# Redesigning a minibinder against a HigA family antidote protein

The target is the addiction module antidote protein, HigA family, from Acidaminococcus.

Target sequence: MSNTIVYEDGTAFHPGSYLEDLLDDWQMTPAQFAHKLGKPLETVDQLLAGEIPVDLELASKLEEATEISAAAWLNLQFMFDEKVEAHKK

Starting binder sequence: SLPAMAKIMRRRLESALREAKAAAAKIADPEEAAEVLDREFAAGIRPIFRALLGPSDSEEEVDAFFRITEEIIEENGVEIPNYGEAKEEVLRAR

Structure prediction before any mutation:
Amino acid sequence: MSNTIVYEDGTAFHPGSYLEDLLDDWQMTPAQFAHKLGKPLETVDQLLAGEIPVDLELASKLEEATEISAAAWLNLQFMFDEKVEAHKK
Amino acid sequence: SLPAMAKIMRRRLESALREAKAAAAKIADPEEAAEVLDREFAAGIRPIFRALLGPSDSEEEVDAFFRITEEIIEENGVEIPNYGEAKEEVLRAR
Repeated sequence: MSNTIVYEDGTAFHPGSYLEDLLDDWQMTPAQFAHKLGKPLETVDQLLAGEIPVDLELASKLEEATEISAAAWLNLQFMFDEKVEAHKK
Repeated sequence: SLPAMAKIMRRRLESALREAKAAAAKIADPEEAAEVLDREFAAGIRPIFRALLGPSDSEEEVDAFFRITEEIIEENGVEIPNYGEAKEEVLRAR
């Protein structure tokens, strides 16, 4: 599963694609981030792969771990979902 | 962190410009296409700002958002006449 979907008129970025950028900047492994996040490595791997959505609970934990607000994470998920829905035919 | 947030800002704003360009590309009349590009991109600035930034975010993050937007406009060689008004509306509403 890809955390980025390229369409002719735009790109849908799953929140996991932003997390991937953050981990690269911080030189932090998915395992280290899972510990910081308080979630299993499997969950972080799924998030990075764009296989699970960011819900309210996950957004709250992401805020604590990244200092990017839960509202921002939820909005990124909403934007991804909206883009995907717009290209459903 | 500001470097990480700046990457998110850039990716989202670049995507918004790409979408505005796609909308404009459907328009045959060059003047009308330019108006669609301006309107669509400028109208997207406030929703993106509100999605990524809150009232308590630092002035550095706010400045970075508009600096990145302006860089994207320049790098793409586009004219967004309503950008200034859109920026001022966002700043007033904070």

Nothing here is measured; all structures and outcomes are computed predictions.

## Step 1: Arg11Glu/Glu19Pro

In binder helix 1, Arg11 lies against target Phe13, Ser17 and Tyr18, hydrogen-bonds to Ser17 and forms a salt bridge with Asp21. Binder Glu19 pairs with target Lys83. With Arg11Glu/Glu19Pro, the binder is predicted to hold the target less firmly, so the starting design remains the running best. No reliable bound structure emerges. Glutamate may repel Asp21 and proline may disrupt the helix, but their effects cannot be separated.

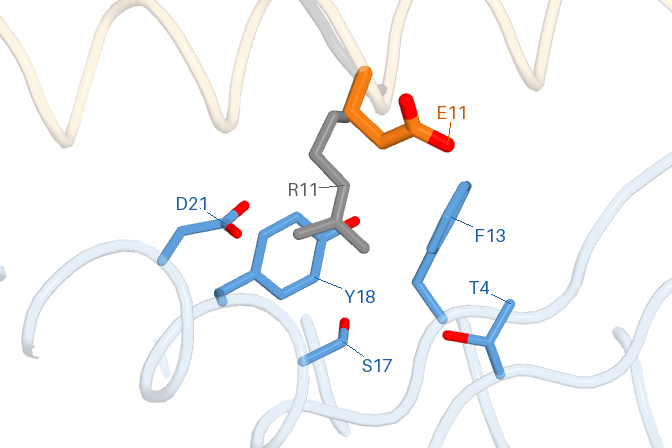
Arg11Glu overlaid on the earlier design's pose, with the old side chain gray, the new one orange and target residues, including Phe13, Tyr18 and Asp21, blue. Dashes in these pictures mark polar contacts in a single prediction; the text follows the consensus of the predictions, so the two can differ.

## Step 2: Ala4Val/Arg11Gln

Binder Ala4, early in helix 1, touches target Leu22 and is replaced along with Arg11. Per the model, the pair probably impairs recognition of the target, and it is discarded. The new contacts are uncertain, but neutral glutamine cannot form a salt bridge with target Asp21, a plausible cost.

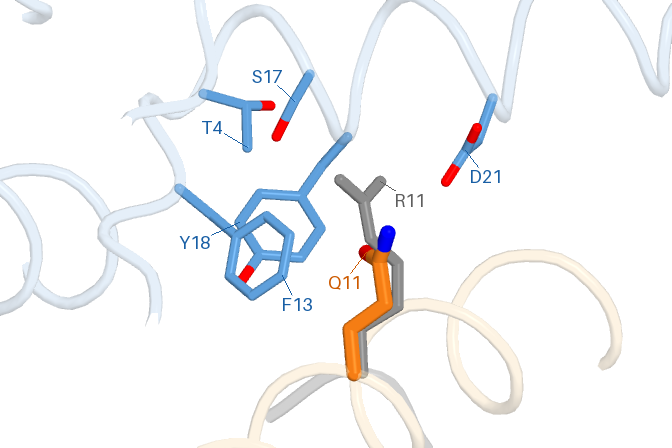
Arg11Gln overlaid on the earlier design's pose, near target Phe13, Ser17, Tyr18 and Asp21.

## Step 3: Ala4Tyr/Arg11Tyr

The same binder positions, facing target Leu22 and Asp21 respectively, both become tyrosine. Judged against the running best, this variant's predicted hold is looser, and it is dropped. It cannot be placed reliably on the target. The missing positive charge is again a suspect, though bulk at position 4 may contribute.

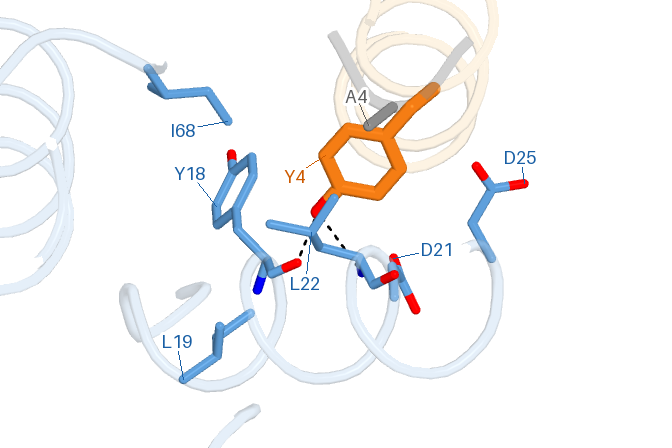
Ala4Tyr with target Tyr18, Leu22, Asp25 and Ile68.

## Step 4: Glu19Leu/Ala51Ser

Binder Glu19 pairs with target Lys83, while Ala51, in binder helix 2, rests against target Asn75 and hydrogen-bonds to it through the backbone. With Glu19Leu/Ala51Ser, the binder is expected to hold less firmly, and neither replacement is kept. The bound arrangement is unresolved, so either the lost charge pair or the larger, polar serine could be responsible.

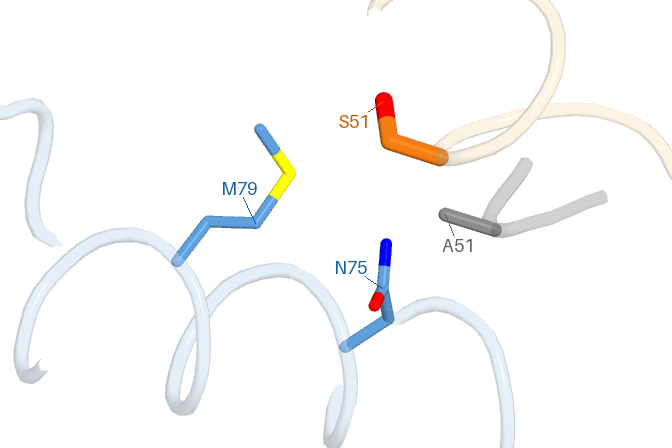
Ala51Ser with target Asn75 and Met79.

## Step 5: Ala51His

Binder Ala51, the partner of target Asn75, now changes alone. Per the model, Ala51His probably impairs recognition, so alanine stays. Although no dependable structure results, the loss belongs to this position. A likely reason is that an imidazole ring cannot fit where the backbone approaches Asn75 so closely.

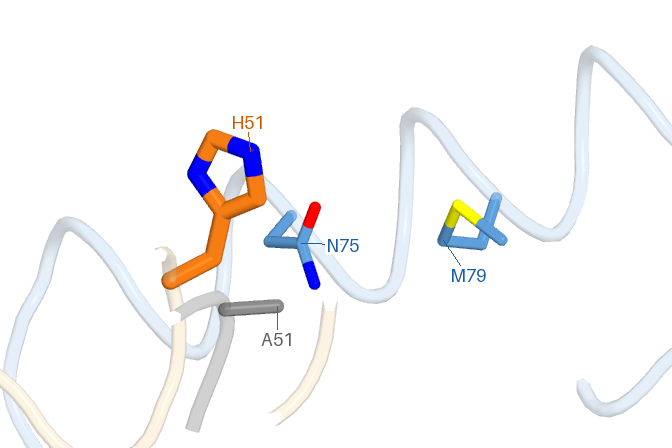
Ala51His with target Asn75 and Met79.

## Step 6: Ala4Ile

Binder Ala4, beside target Leu22, becomes isoleucine. Judged against the running best, the variant's predicted hold is neither firmer nor looser, and it is not adopted. Ile4 reaches target Trp26 as well as Leu22, suggesting that this site accepts a larger hydrophobic group without rewarding it.

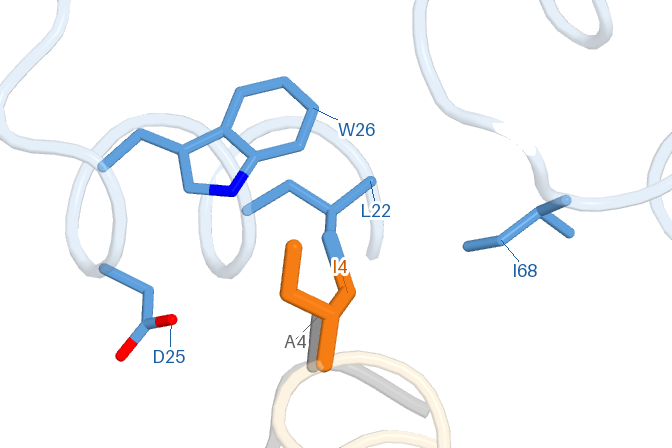
Ala4Ile with target Leu22, Asp25, Trp26 and Ile68.

## Step 7: Arg18Gln/Ile48Val

Binder Arg18, in helix 1, grazes target Gly10 and Thr11; Ile48, in helix 2, has no lasting target contact. With Arg18Gln/Ile48Val, the binder is predicted to hold more firmly and becomes the running best. Neither new residue touches the target consistently, so the contacts do not explain the gain.

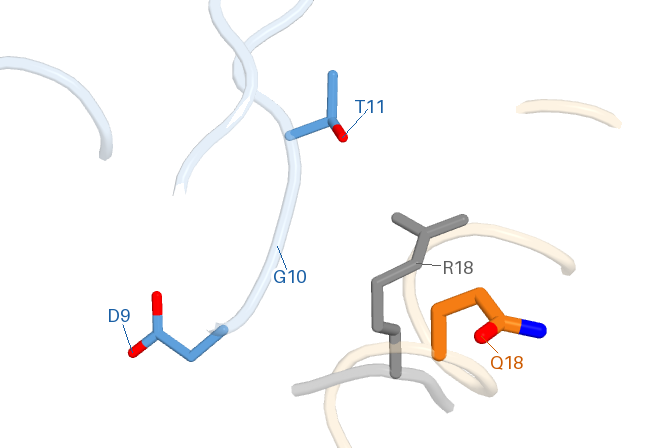
Arg18Gln with target Asp9, Gly10 and Thr11.

## Step 8: Glu19His/Ala51Leu

These replacements alter the binder's partners for target Lys83 and Asn75. Per the model, they probably impair recognition, and both are set aside. There is no trustworthy complex to inspect. Crowding by leucine would agree with Ala51His, although losing the Glu19 salt bridge may also matter.

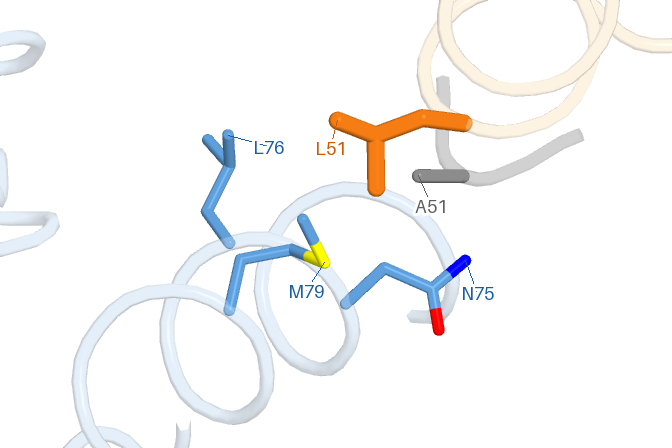
Ala51Leu with target Asn75, Leu76 and Met79.

## Step 9: Ala4Gly/Leu52Arg

Binder Ala4 now brushes target Leu22, Trp26 and Ile68, and Leu52, in binder helix 2, sits against target Leu76. Judged against the running best, the variant's predicted hold is far looser, and it is discarded. Its placement is uncertain. Glycine may destabilize helix 1, while arginine brings a charge to a hydrophobic contact.

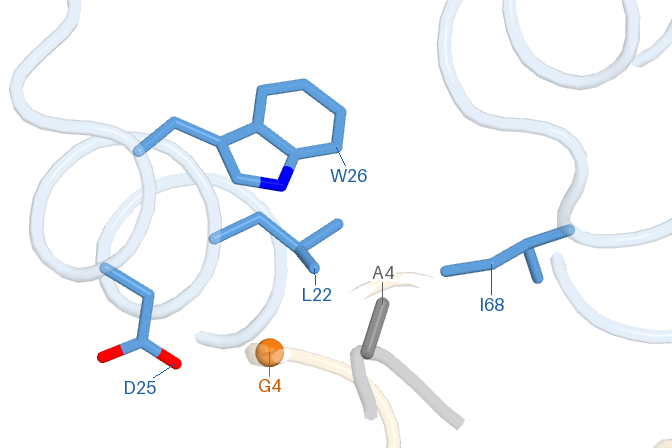
Ala4Gly with target Leu22, Asp25, Trp26 and Ile68.

## Step 10: Arg12Glu

Binder Arg12, in helix 1, hydrogen-bonds to target Tyr18 and lies against Tyr18, Leu76 and Met79. With Arg12Glu, the binder is predicted to hold far more firmly, giving a new running best.

Glutamate keeps those contacts. Binder Ser15 gains hydrogen bonds to target Lys83 and the Thr11 backbone, and binder Gln18 meets target Gly10. Meanwhile, binder Lys7 stops packing against target Asp25, and binder Arg11 loses its bond to the target's Ser17 backbone. Reversing the charge may relieve repulsion near Lys83 and let the middle of the helix settle closer.

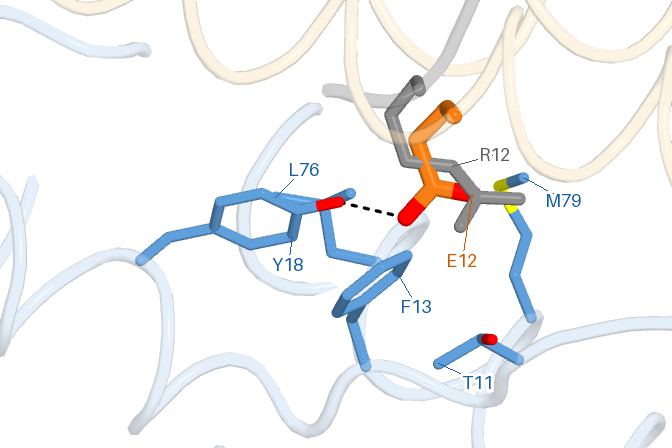
Arg12Glu with target Tyr18, Leu76 and Met79.

## Step 11: Pro55Asp/Thr69Val

Neither Pro55, in a binder loop, nor Thr69, in helix 3, keeps contact with the target. Per the model, replacing both probably leaves recognition intact, and the running best stands. Asp55 only skims target Ala71 and Val69 has no steady partner, so both seem peripheral.

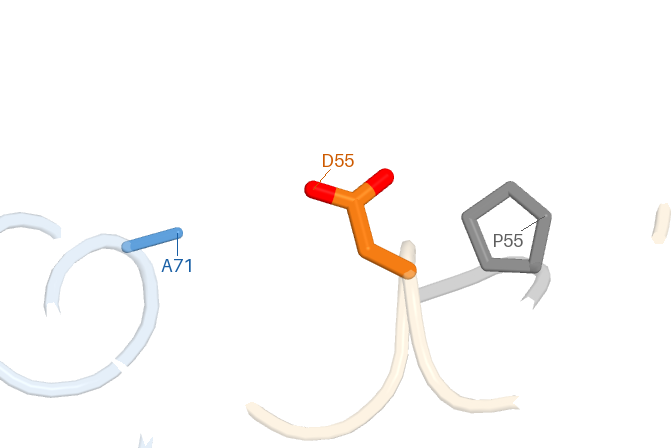
Pro55Asp with target Ala71.

## Step 12: Pro55Asp

Binder Pro55, which lacks a regular target partner, is now replaced alone. Judged against the running best, the predicted hold is about the same, and proline stays. Here Asp55 makes no persistent contact, suggesting that its brush with target Ala71 is incidental.

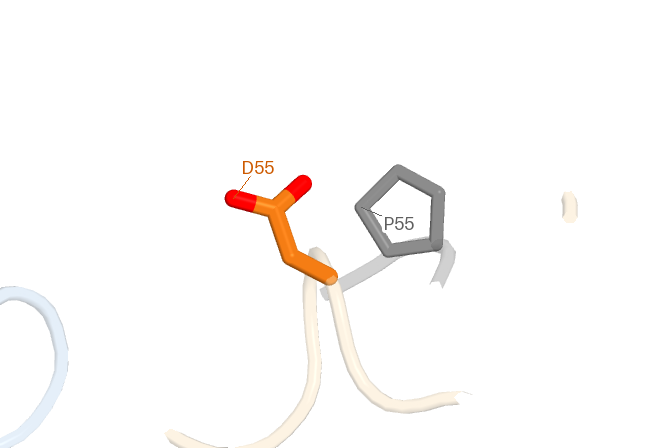
Pro55Asp, with no target residue near enough to be drawn.

## Step 13: Arg50Asn

Binder Arg50, in helix 2, lightly touches target Asn75. With Arg50Asn, the binder is predicted to hold about as firmly, and the replacement is not kept. Asparagine makes the same glancing contact, so arginine's length and charge appear unimportant here.

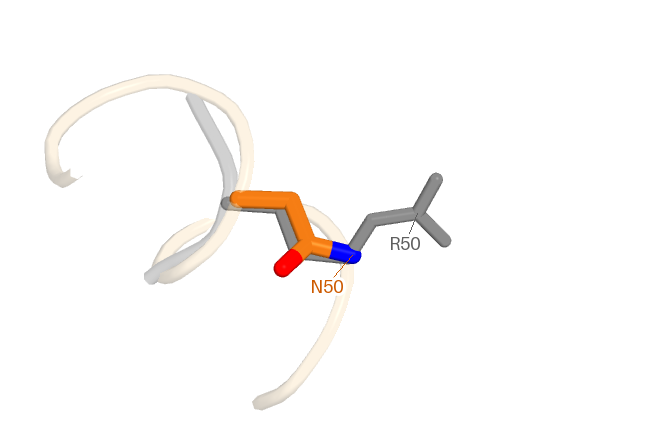
Arg50Asn, with no target residue within drawing range.

## Step 14: Ser1Arg/Arg11Phe

The binder's terminal Ser1 shares a backbone hydrogen bond with target Glu67, while binder Arg11 contacts target Phe13, Tyr18 and Asp21. Per the model, these replacements probably impair recognition severely, and both are dropped.

Arg1 forms a salt bridge with Glu67. Phe11 lies against Tyr18 and Asp21 but loses the salt bridge and the Phe13 contact. Binder Lys7 regains packing with target Asp25, and binder Ala51 shifts its packing from target Asn75 to Met79. Covering Asp21 with an uncharged ring is a plausible cause, though it is not isolated.

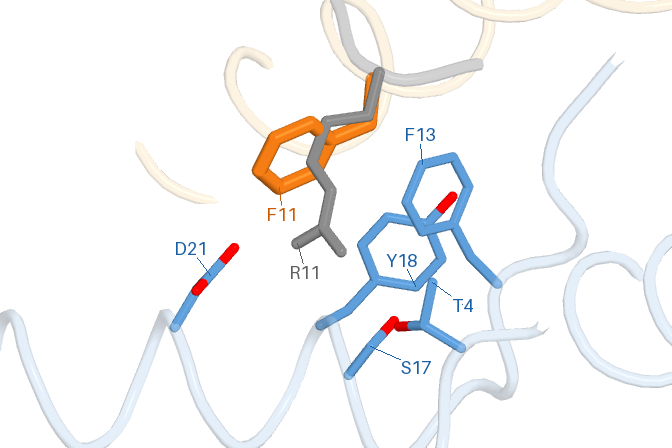
Arg11Phe with target Phe13, Ser17, Tyr18 and Asp21.

## Step 15: Pro47Glu/Gly84Glu

Binder Pro47, in helix 2, and Gly84, in helix 4, make no sustained target contact. Judged against the running best, the variant's predicted hold is firmer, and both replacements carry forward. Glu47 just reaches target Met79, Glu84 has no steady partner, and binder Ser1 loses its bond to target Glu67. These contacts explain little. Glutamate suits helices better than proline or glycine, so either replacement may steady the fold.

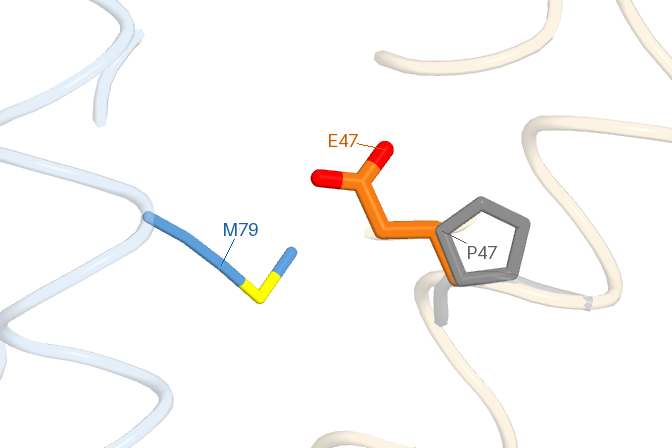
Pro47Glu with target Met79.

## Step 16: Gln18Arg/Ala51Gly

Binder Gln18 now touches target Asp9 and Gly10 and hydrogen-bonds to the Glu8 backbone; binder Ala51 still meets target Asn75. With Gln18Arg/Ala51Gly, the binder is predicted to hold far less firmly, and the running best is unchanged.

Arg18 adds hydrogen bonds to target Thr11 and the Tyr7 backbone. Gly51 keeps the backbone bond to Asn75 but loses the packing, and a salt bridge that binder Glu12 now makes with target Lys83 disappears. The missing methyl group, greater flexibility or the restored positive charge could outweigh the added bonds.

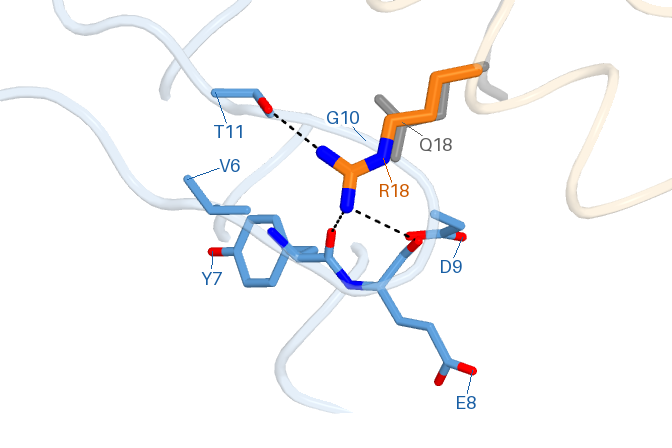
Gln18Arg with target Tyr7, Glu8, Asp9, Gly10 and Thr11.

## Step 17: Arg11Lys/Glu19Trp

Binder Arg11 pairs with target Asp21 beside Phe13 and Tyr18. Binder Glu19 pairs with target Lys83 and shares a backbone hydrogen bond with target Asp9. Per the model, Arg11Lys/Glu19Trp probably enhances recognition, and the variant becomes the running best.

Lys11 preserves arginine's contacts. Trp19 spreads across target Tyr7, Asp9, Gly10, Thr11, Lys83 and His87 and hydrogen-bonds to the Thr11 backbone. Binder Lys7, Ser15 and Gln18 gain contacts with target Asp25, Phe13 and Thr11 respectively, while Ser15 releases Lys83 and Gln18 leaves Asp9. The broad indole surface plausibly repays the lost salt bridge, but neither replacement is tested alone.

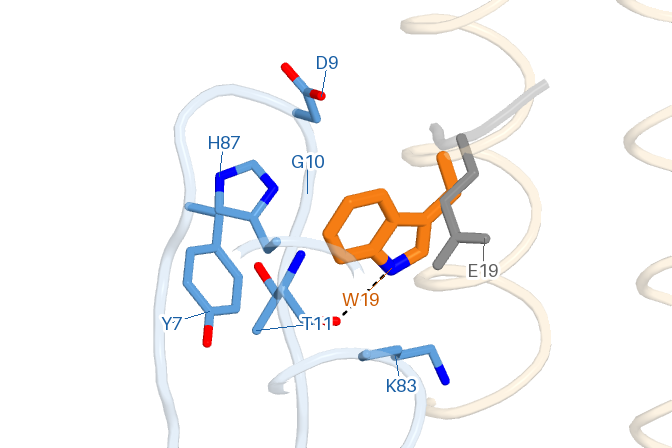
Glu19Trp with target Tyr7, Asp9, Gly10, Thr11, Lys83 and His87.

## Step 18: Ala22Met/Leu52Lys

Binder Ala22, in helix 1, rests on target Asp9, and binder Leu52 on target Leu76. Judged against the running best, the variant's predicted hold is far looser, and it is rejected. Both new residues keep those partners. Binder Trp19 loses target Tyr7, binder Glu12 takes over from Glu47 against target Met79, and binder Lys7 reaches target Asp21. As with Leu52Arg, a charge beside Leu76 is a likely cost, though Met22 may contribute.

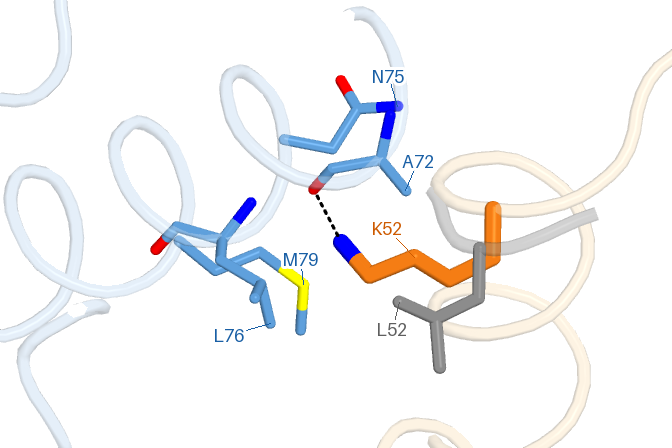
Leu52Lys with target Ala72, Asn75, Leu76 and Met79.

## Step 19: Glu47Arg

Binder Glu47 now lies against target Met79. With Glu47Arg, the binder is predicted to hold about as firmly, so glutamate stays. Arginine only grazes Met79. Tolerance of either charge suggests that any benefit from this position in step 15 comes from removing proline.

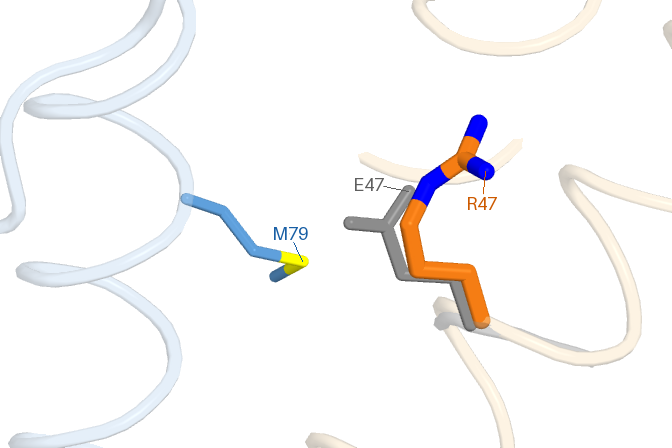
Glu47Arg with target Met79.

## The resulting design

The overall best is the step 17 design, which carries Arg11Lys/Arg12Glu/Arg18Gln/Glu19Trp/Pro47Glu/Ile48Val/Gly84Glu. It is predicted to hold the target far more firmly than the starting binder, with a confidently modelled interface.

Final binder sequence: SLPAMAKIMRKELESALQWAKAAAAKIADPEEAAEVLDREFAAGIREVFRALLGPSDSEEEVDAFFRITEEIIEENGVEIPNYEEAKEEVLRAR

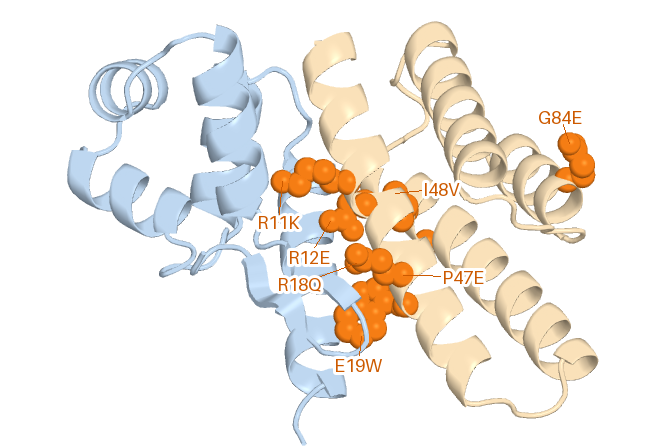
The whole final complex, with the target pale blue, the binder pale orange and side chains that differ from the start as orange spheres.

## What this target wants from a binder

The predictions favor an interface carried mainly by binder helix 1. Position 11 suits a long, positive side chain that lies along target Phe13 and Tyr18 and pairs with Asp21. Position 12 prefers glutamate to arginine beside target Tyr18, the only gain traced to a single replacement. Binder Ser15 and Gln18 offer neutral hydrogen bonds to target Thr11, while a large aromatic at position 19 spans target Tyr7, Lys83 and His87. Hydrophobic binder Met5 and Ile8 cover target Ile68, Tyr18 and Leu76, and binder Lys7 and Lys26 pair with target Asp25 and Asp9, although these binder positions, like Ser15, are never varied.

On binder helix 2, the predictions favor alanine at 51 against target Asn75 and hydrophobic leucine at 52 against target Leu76. Helix-friendly residues at binder positions 47 and 84 may help, while positions 4, 50 and 55 tolerate some change without benefit.

The predictions argue against histidine at binder position 51. Paired replacements also argue, less conclusively, against glycine, serine or leucine there, against removing the positive charge at 11, against adding one at 52, and against placing proline or glycine within the helices.